# Minibinder variants against ElaA

The target is the protein ElaA from Bacillota.

Target sequence: MEWKIKKFNELSPEELYKIIRLRIEVFVIEQNCIYQDCDGKDLNAYHLYLKKDGNVIACLRILNRGVSYDEVSIGRVVVKKDYRGRGIAKEMLRKAINLIENEMKENKIRISAQAYLENFYGSFGFKKVSDVYLEDGIPHVEMLYISESEKRYA

Starting binder sequence: RPFDDPIQLDDAEYDSLLDSFGGRVYLRFLLRKLPDSTYARDRAIYDAVRAFVDSGFTSPAARRALIDVLLAR

All structures here are computed models, and the binding outcomes drawn from them are predictions, not measurements.

## 1. D4P

Binder D4 sits in the N-terminal loop, close to the like charge of target E30. D4P likely leaves complex formation unaffected, and the starting design remains the parent. The proline rests against target Q31, and its backbone hydrogen bonds to target Y116. Removing the acid might be expected to help, but a stiffer loop may offset that benefit.

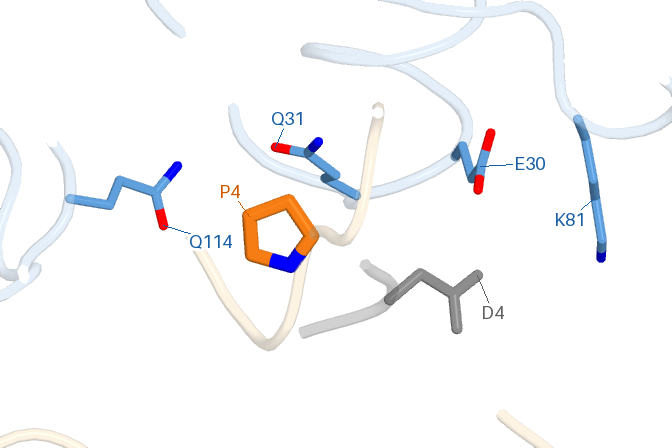
D4P with the old side chain in gray, the new one in orange, and target E30, Q31, K81 and Q114 in blue. Throughout, dashed lines are the polar contacts of just the one model drawn; the text follows the consensus of the predictions, so the two can differ.

## 2. Y26M

In the binder's second helix, Y26 lies against target Y116 and P139. The predicted verdict on Y26M is a loss, and the edit is dropped. The model cannot place this candidate reliably, so its contacts are unknown. A flexible methionine may be a poor substitute for a broad aromatic face between the two target rings.

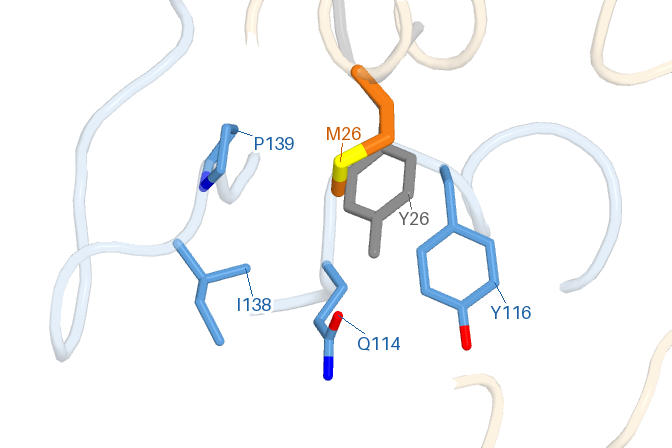
Y26M with target Q114, Y116, I138 and P139.

## 3. P6V

Binder P6, in the N-terminal loop, hydrogen bonds through its backbone to target R84. Relative to the parent, P6V makes the predicted interaction neither stronger nor weaker, so proline stays. Valine touches target V26, F27 and Q31, and its backbone bonds to target V79 and Y116. Losses nearby, including the contact of binder I7 with target V77, may cancel these gains.

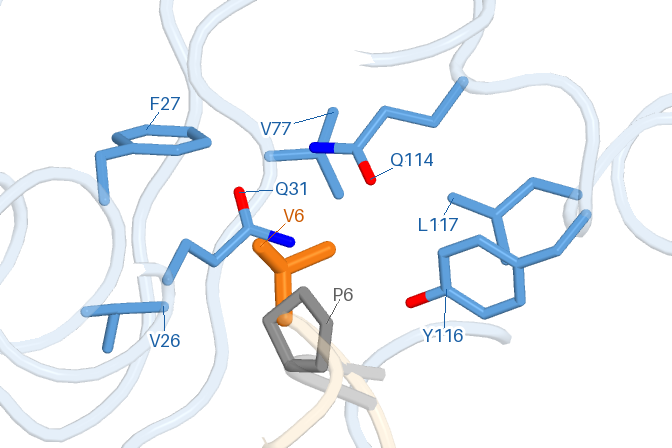
P6V among target V26, F27, Q31, V77 and Y116.

## 4. G22Y

The backbone of binder G22, in the second helix, hydrogen bonds to target E118. G22Y likely disfavors complex formation and is not kept. No dependable bound arrangement emerges for this candidate. One inference is that glycine lets the helix approach the target closely, leaving too little room for a tyrosine ring.

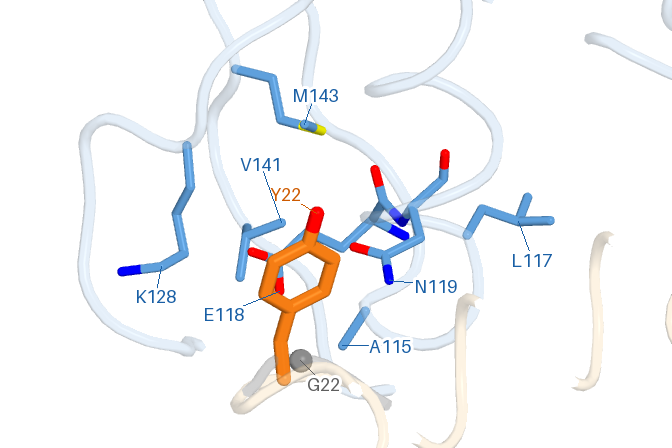
G22Y laid onto the parent's pose, with target A115, L117, E118, N119 and K128.

## 5. L17M

Binder L17, in the first helix, leans on target Y116. For L17M, the computed verdict is a large gain, and this candidate becomes the parent. Methionine touches the same tyrosine. Elsewhere, binder R1 reaches target I29 and E30, and binder D4 forms a salt bridge with target R84. An unbranched side chain may let the binder settle more comfortably, though the local contacts do not explain the size of the gain.

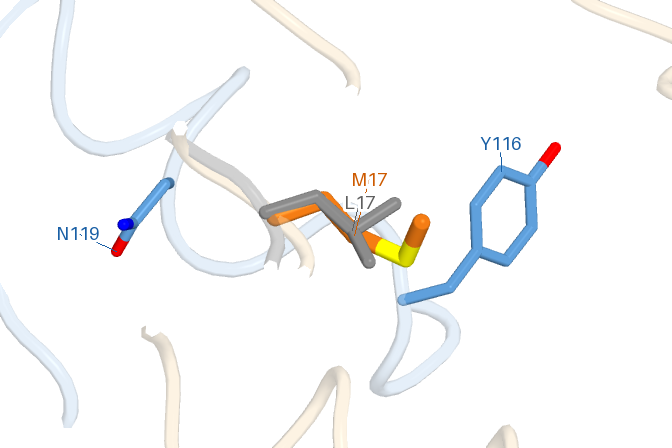
L17M beside target Y116 and N119.

## 6. S20K

Binder S20 lies in the loop between the first two helices, against target N119. Compared with the parent, S20K makes the modelled interaction much weaker, and serine is retained. The placement of this candidate is too uncertain to read contacts from. A long, charged lysine plausibly crowds a turn that accommodates a small serine.

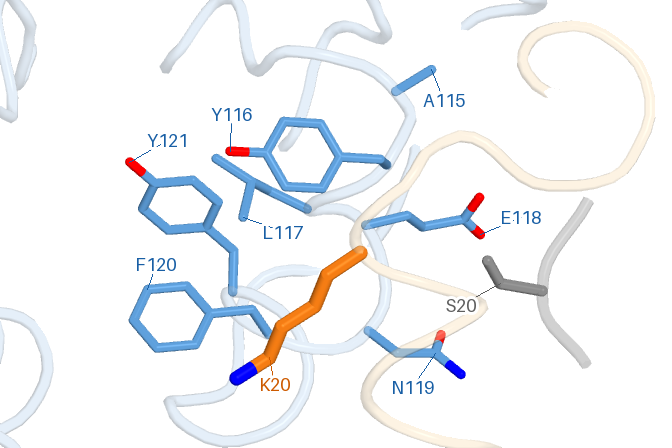
S20K laid onto the parent's pose, with target Y116, E118, N119 and F120.

## 7. P6A

This edit shrinks binder P6, the loop residue whose backbone bonds to target R84. P6A likely disfavors complex formation, so the parent stands. Alanine keeps that bond, touches target F27 and V78, and pairs with the backbone of target V79. However, binder R1 leaves target I29 and E30, and binder D4 loses its salt bridge. Since valine is tolerated, the cause may be too little nonpolar bulk more than the missing ring.

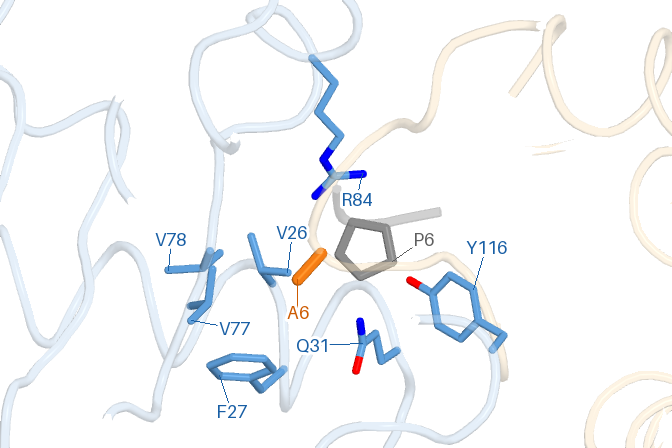
P6A with target F27, Q31, V78 and R84.

## 8. F29D

Binder F29 extends from the second helix onto target I138 and P139. F29D comes out as a predicted loss and is set aside. Aspartate still reaches target P139 but no longer I138. A short, charged side chain probably covers this nonpolar patch poorly and sheds water without finding a charged partner.

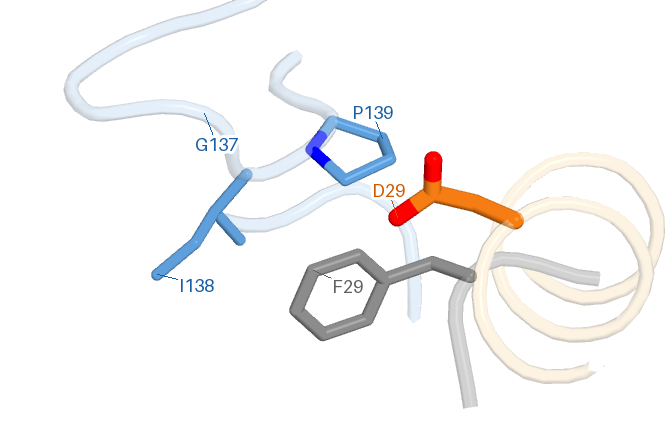
F29D facing target G137, I138 and P139.

## 9. Q8D

In the binder's N-terminal loop, Q8 rests on target R84 and G85. Q8D is expected to weaken the interaction relative to the parent, so glutamine stays. Aspartate touches target R84 and hydrogen bonds to the backbone of target G87, I88 and A89. These added contacts do not explain the result, although burying a charge may cost more than the bonds repay.

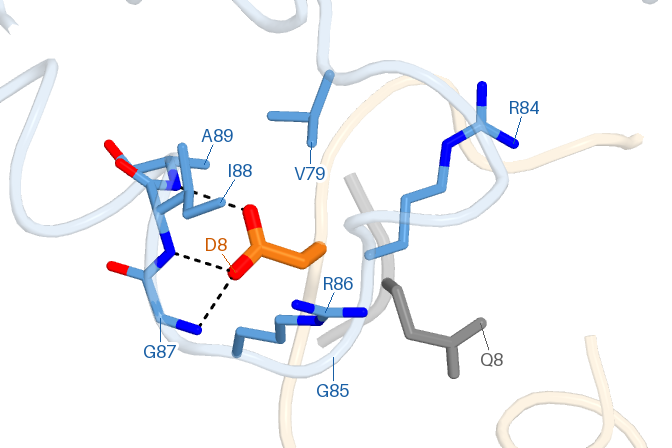
Q8D with target R84, G85, G87, I88 and A89.

## 10. D5F

Binder D5, in the same loop, both touches and hydrogen bonds to target Y116. D5F likely favors complex formation, and the parent becomes D5F+L17M. Phenylalanine gives up the hydrogen bond but stays against the tyrosine, while its backbone bonds to target R84. Binder R1 gains salt bridges to target E25 and E30, and binder F3 meets target Q31. An aromatic ring probably suits the tyrosine's surface better than an acid does.

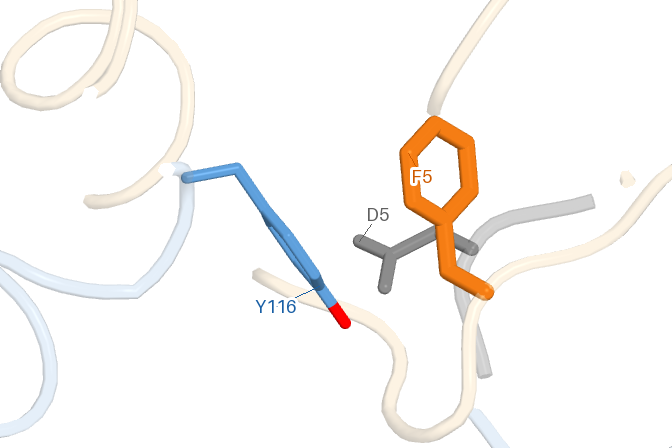
D5F next to target Y116.

## 11. I7Y

Loop residue I7 of the binder fills a nonpolar pocket formed by target V78, V79, A89, L117 and F120, and its backbone bonds to target Y116. The predicted verdict on I7Y is a large loss, and isoleucine is kept. Tyrosine occupies much the same pocket and hydrogen bonds to target Y121, but the backbone bond disappears. The larger ring may displace the loop, since binder R1, F3 and P6 also lose contacts.

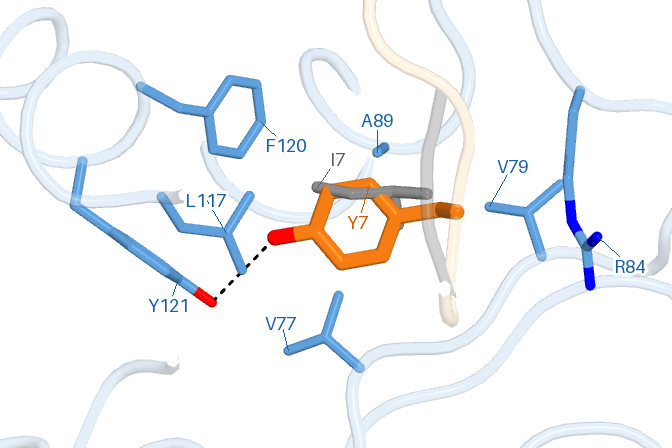
I7Y among target V77, V79, A89, L117, F120 and Y121.

## 12. F29Y

This edit adds a hydroxyl to binder F29, the second-helix residue covering target I138 and P139. Against the parent, F29Y leaves the computed interaction about as strong, and it is not carried forward. Tyrosine keeps both contacts, though binder R1 loses its salt bridge to target E25. Taken with F29D, this suggests that the ring does the useful work and the hydroxyl adds little.

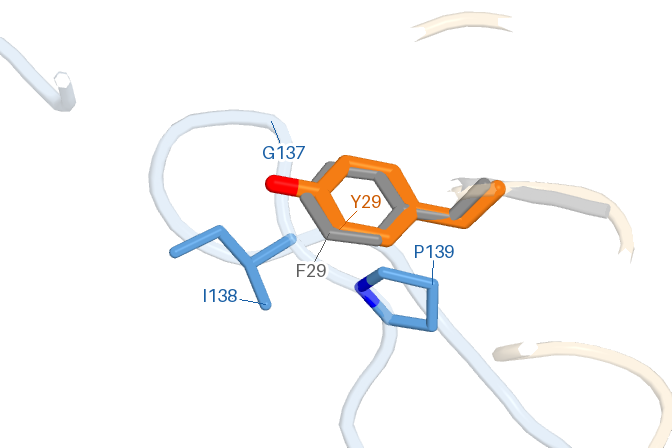
F29Y facing target G137, I138 and P139.

## 13. D10Y

Binder D10, in the loop leading into the first helix, forms a salt bridge with target K90. D10Y likely disfavors complex formation by a wide margin and is discarded. Tyrosine lies against target G85 and K90 and hydrogen bonds to the backbone of target G87. These neutral contacts apparently cannot replace the charge pair.

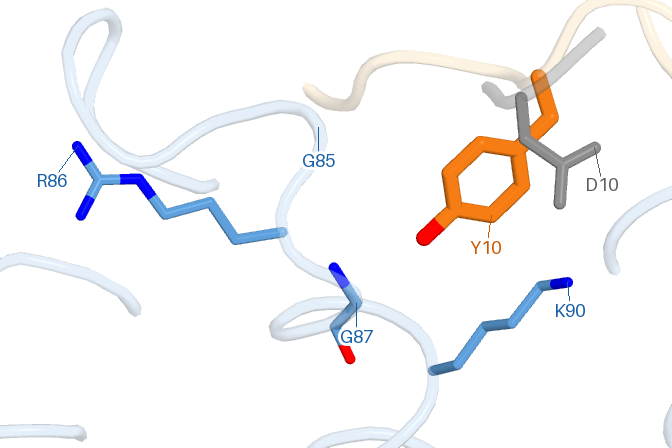
D10Y with target G85, R86, G87 and K90.

## 14. R1T

At the binder's N terminus, R1 forms salt bridges with target E25 and E30 and touches target I29. The modelled verdict on R1T is neutral, so the parent is unchanged. Threonine only grazes target I29 and E30, and binder F3 and D4 lose contacts too. Salt bridges at a presumably mobile, wet chain end may be worth little.

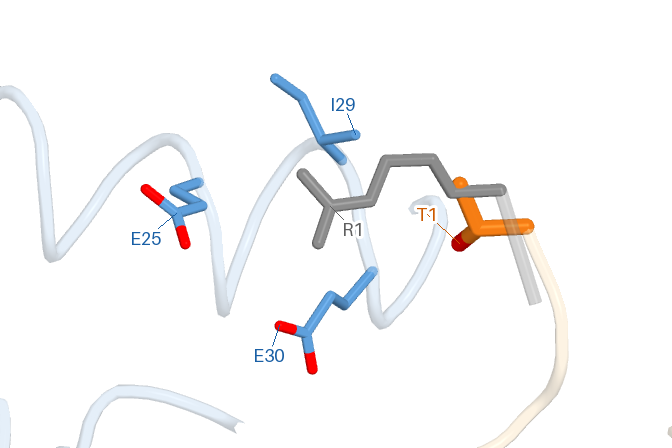
R1T near target E25, I29 and E30.

## 15. P6M

In the current parent, binder loop residue P6 nestles among target V26, F27, Q31, V78 and Y116 and pairs with the backbone of target V79. P6M makes the predicted interaction neither stronger nor weaker, and proline remains. Methionine still touches target V26, F27 and Q31, while its backbone bonds to target R84 and Y116. Alongside valine and alanine, this suggests that the site accepts several nonpolar shapes if they are large enough.

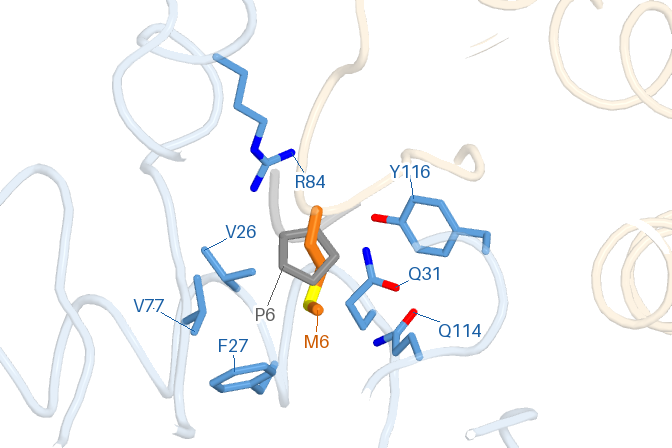
P6M among target V26, F27, Q31, R84 and Y116.

## 16. K33H

From the second helix, binder K33 touches target N32 and hydrogen bonds to the backbone of target Q31 and N32. K33H likely disfavors complex formation and is not adopted. Histidine merely brushes target Q31, and the hydrogen bonds are gone. It probably lacks the reach that brings lysine's amino group to those backbone carbonyls.

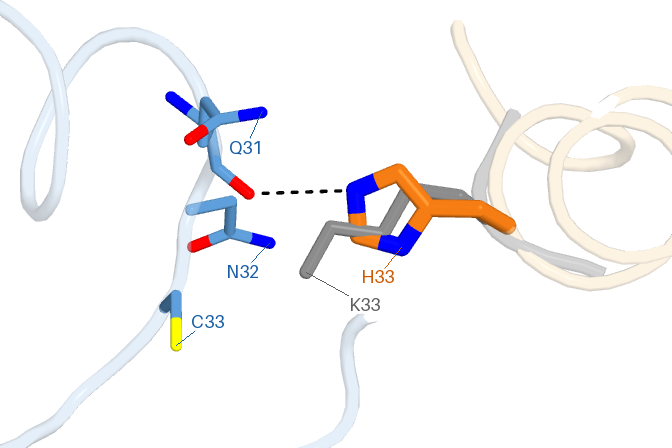
K33H with target Q31, N32 and C33.

## 17. D4G

Binder loop residue D4 now touches target E30 and R84. It forms a salt bridge with the arginine and pairs with the glutamate's backbone, close to its negative charge. For D4G, the predicted verdict is a gain, and the parent becomes D4G+D5F+L17M. Glycine keeps the backbone pairing and adds a backbone bond to target Q31, while the repulsion and salt bridge both vanish. D4P also removes the charge yet is neutral in an earlier parent, so glycine's backbone freedom may contribute.

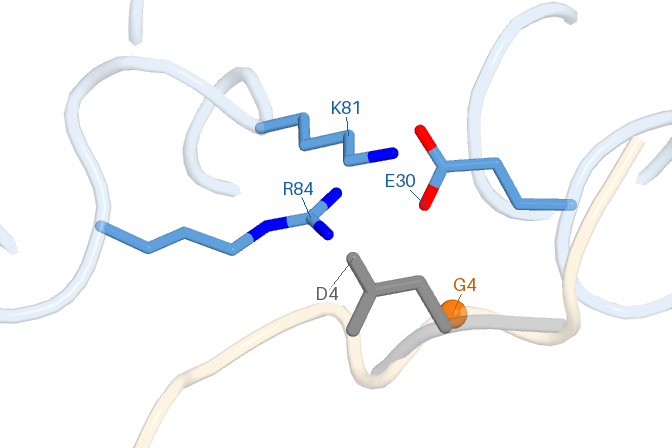
D4G near target E30, K81 and R84.

## 18. F3H

Binder F3, in the N-terminal loop, lies against target Q31. Relative to the parent, F3H makes the computed interaction much weaker, so phenylalanine stays. Histidine makes only glancing contact with target E30 and Q31. Binder P6 also parts from target V78, binder V25 from target P139, and binder Y26 loses a hydrogen bond to target Q31. The larger, nonpolar ring may help position both the loop and the second helix.

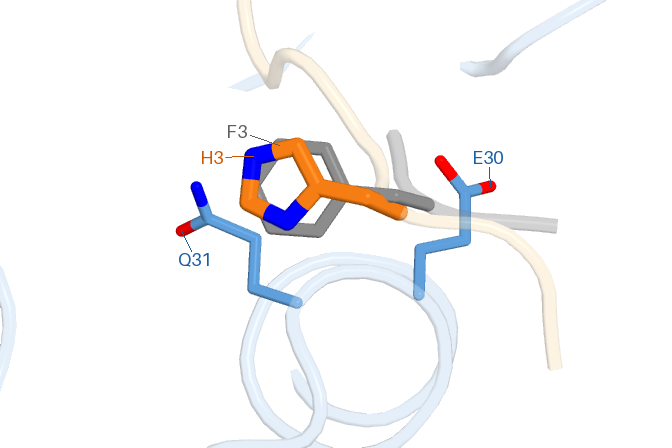
F3H beside target E30 and Q31.

## The overall best design

D4G+D5F+L17M is the best of the series. It is predicted to bind far better than the starting design, and its interface is modelled with confidence.

Final binder sequence: RPFGFPIQLDDAEYDSMLDSFGGRVYLRFLLRKLPDSTYARDRAIYDAVRAFVDSGFTSPAARRALIDVLLAR

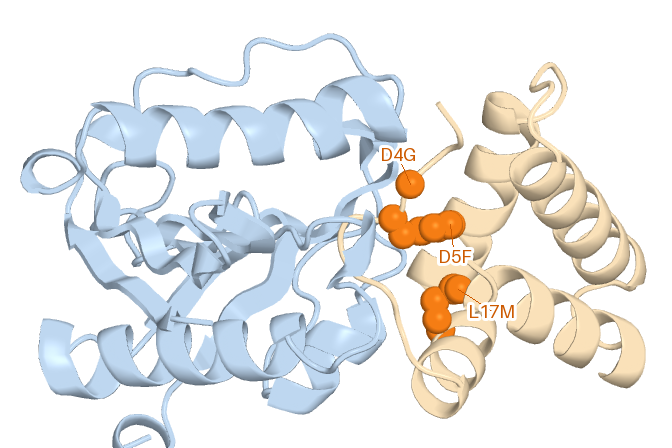
The whole final complex, with the target in pale blue, the binder in pale orange and the side chains changed by D4G+D5F+L17M as orange spheres.

## What ElaA wants from a binder

The predictions favor an N-terminal binder loop that combines backbone hydrogen bonds with well-sized nonpolar side chains. That means phenylalanine at position 3 against target Q31, glycine at 4 beside target E30, proline, valine or methionine at 6, and isoleucine at 7 in the pocket around target L117 and F120. Target Y116 is a hub, met by binder F5, M17 and Y26, and methionine at 17 brings the largest predicted gain.

Along the binder's second helix, they favor tyrosine at 26 and either phenylalanine or tyrosine at 29, over target I138 and P139. The polar contacts that appear worth keeping are binder D10 with target K90 and binder K33 with the backbone of target Q31 and N32. The salt bridges of binder R1 seem dispensable.

The predictions argue against bulky replacements for binder I7, S20 and G22, acids at positions 8 and 29, alanine at 6, and histidine at 3 or 33. New hydrogen bonds alone are a poor guide, since Q8D, I7Y and D10Y all form them and all are predicted to bind less well.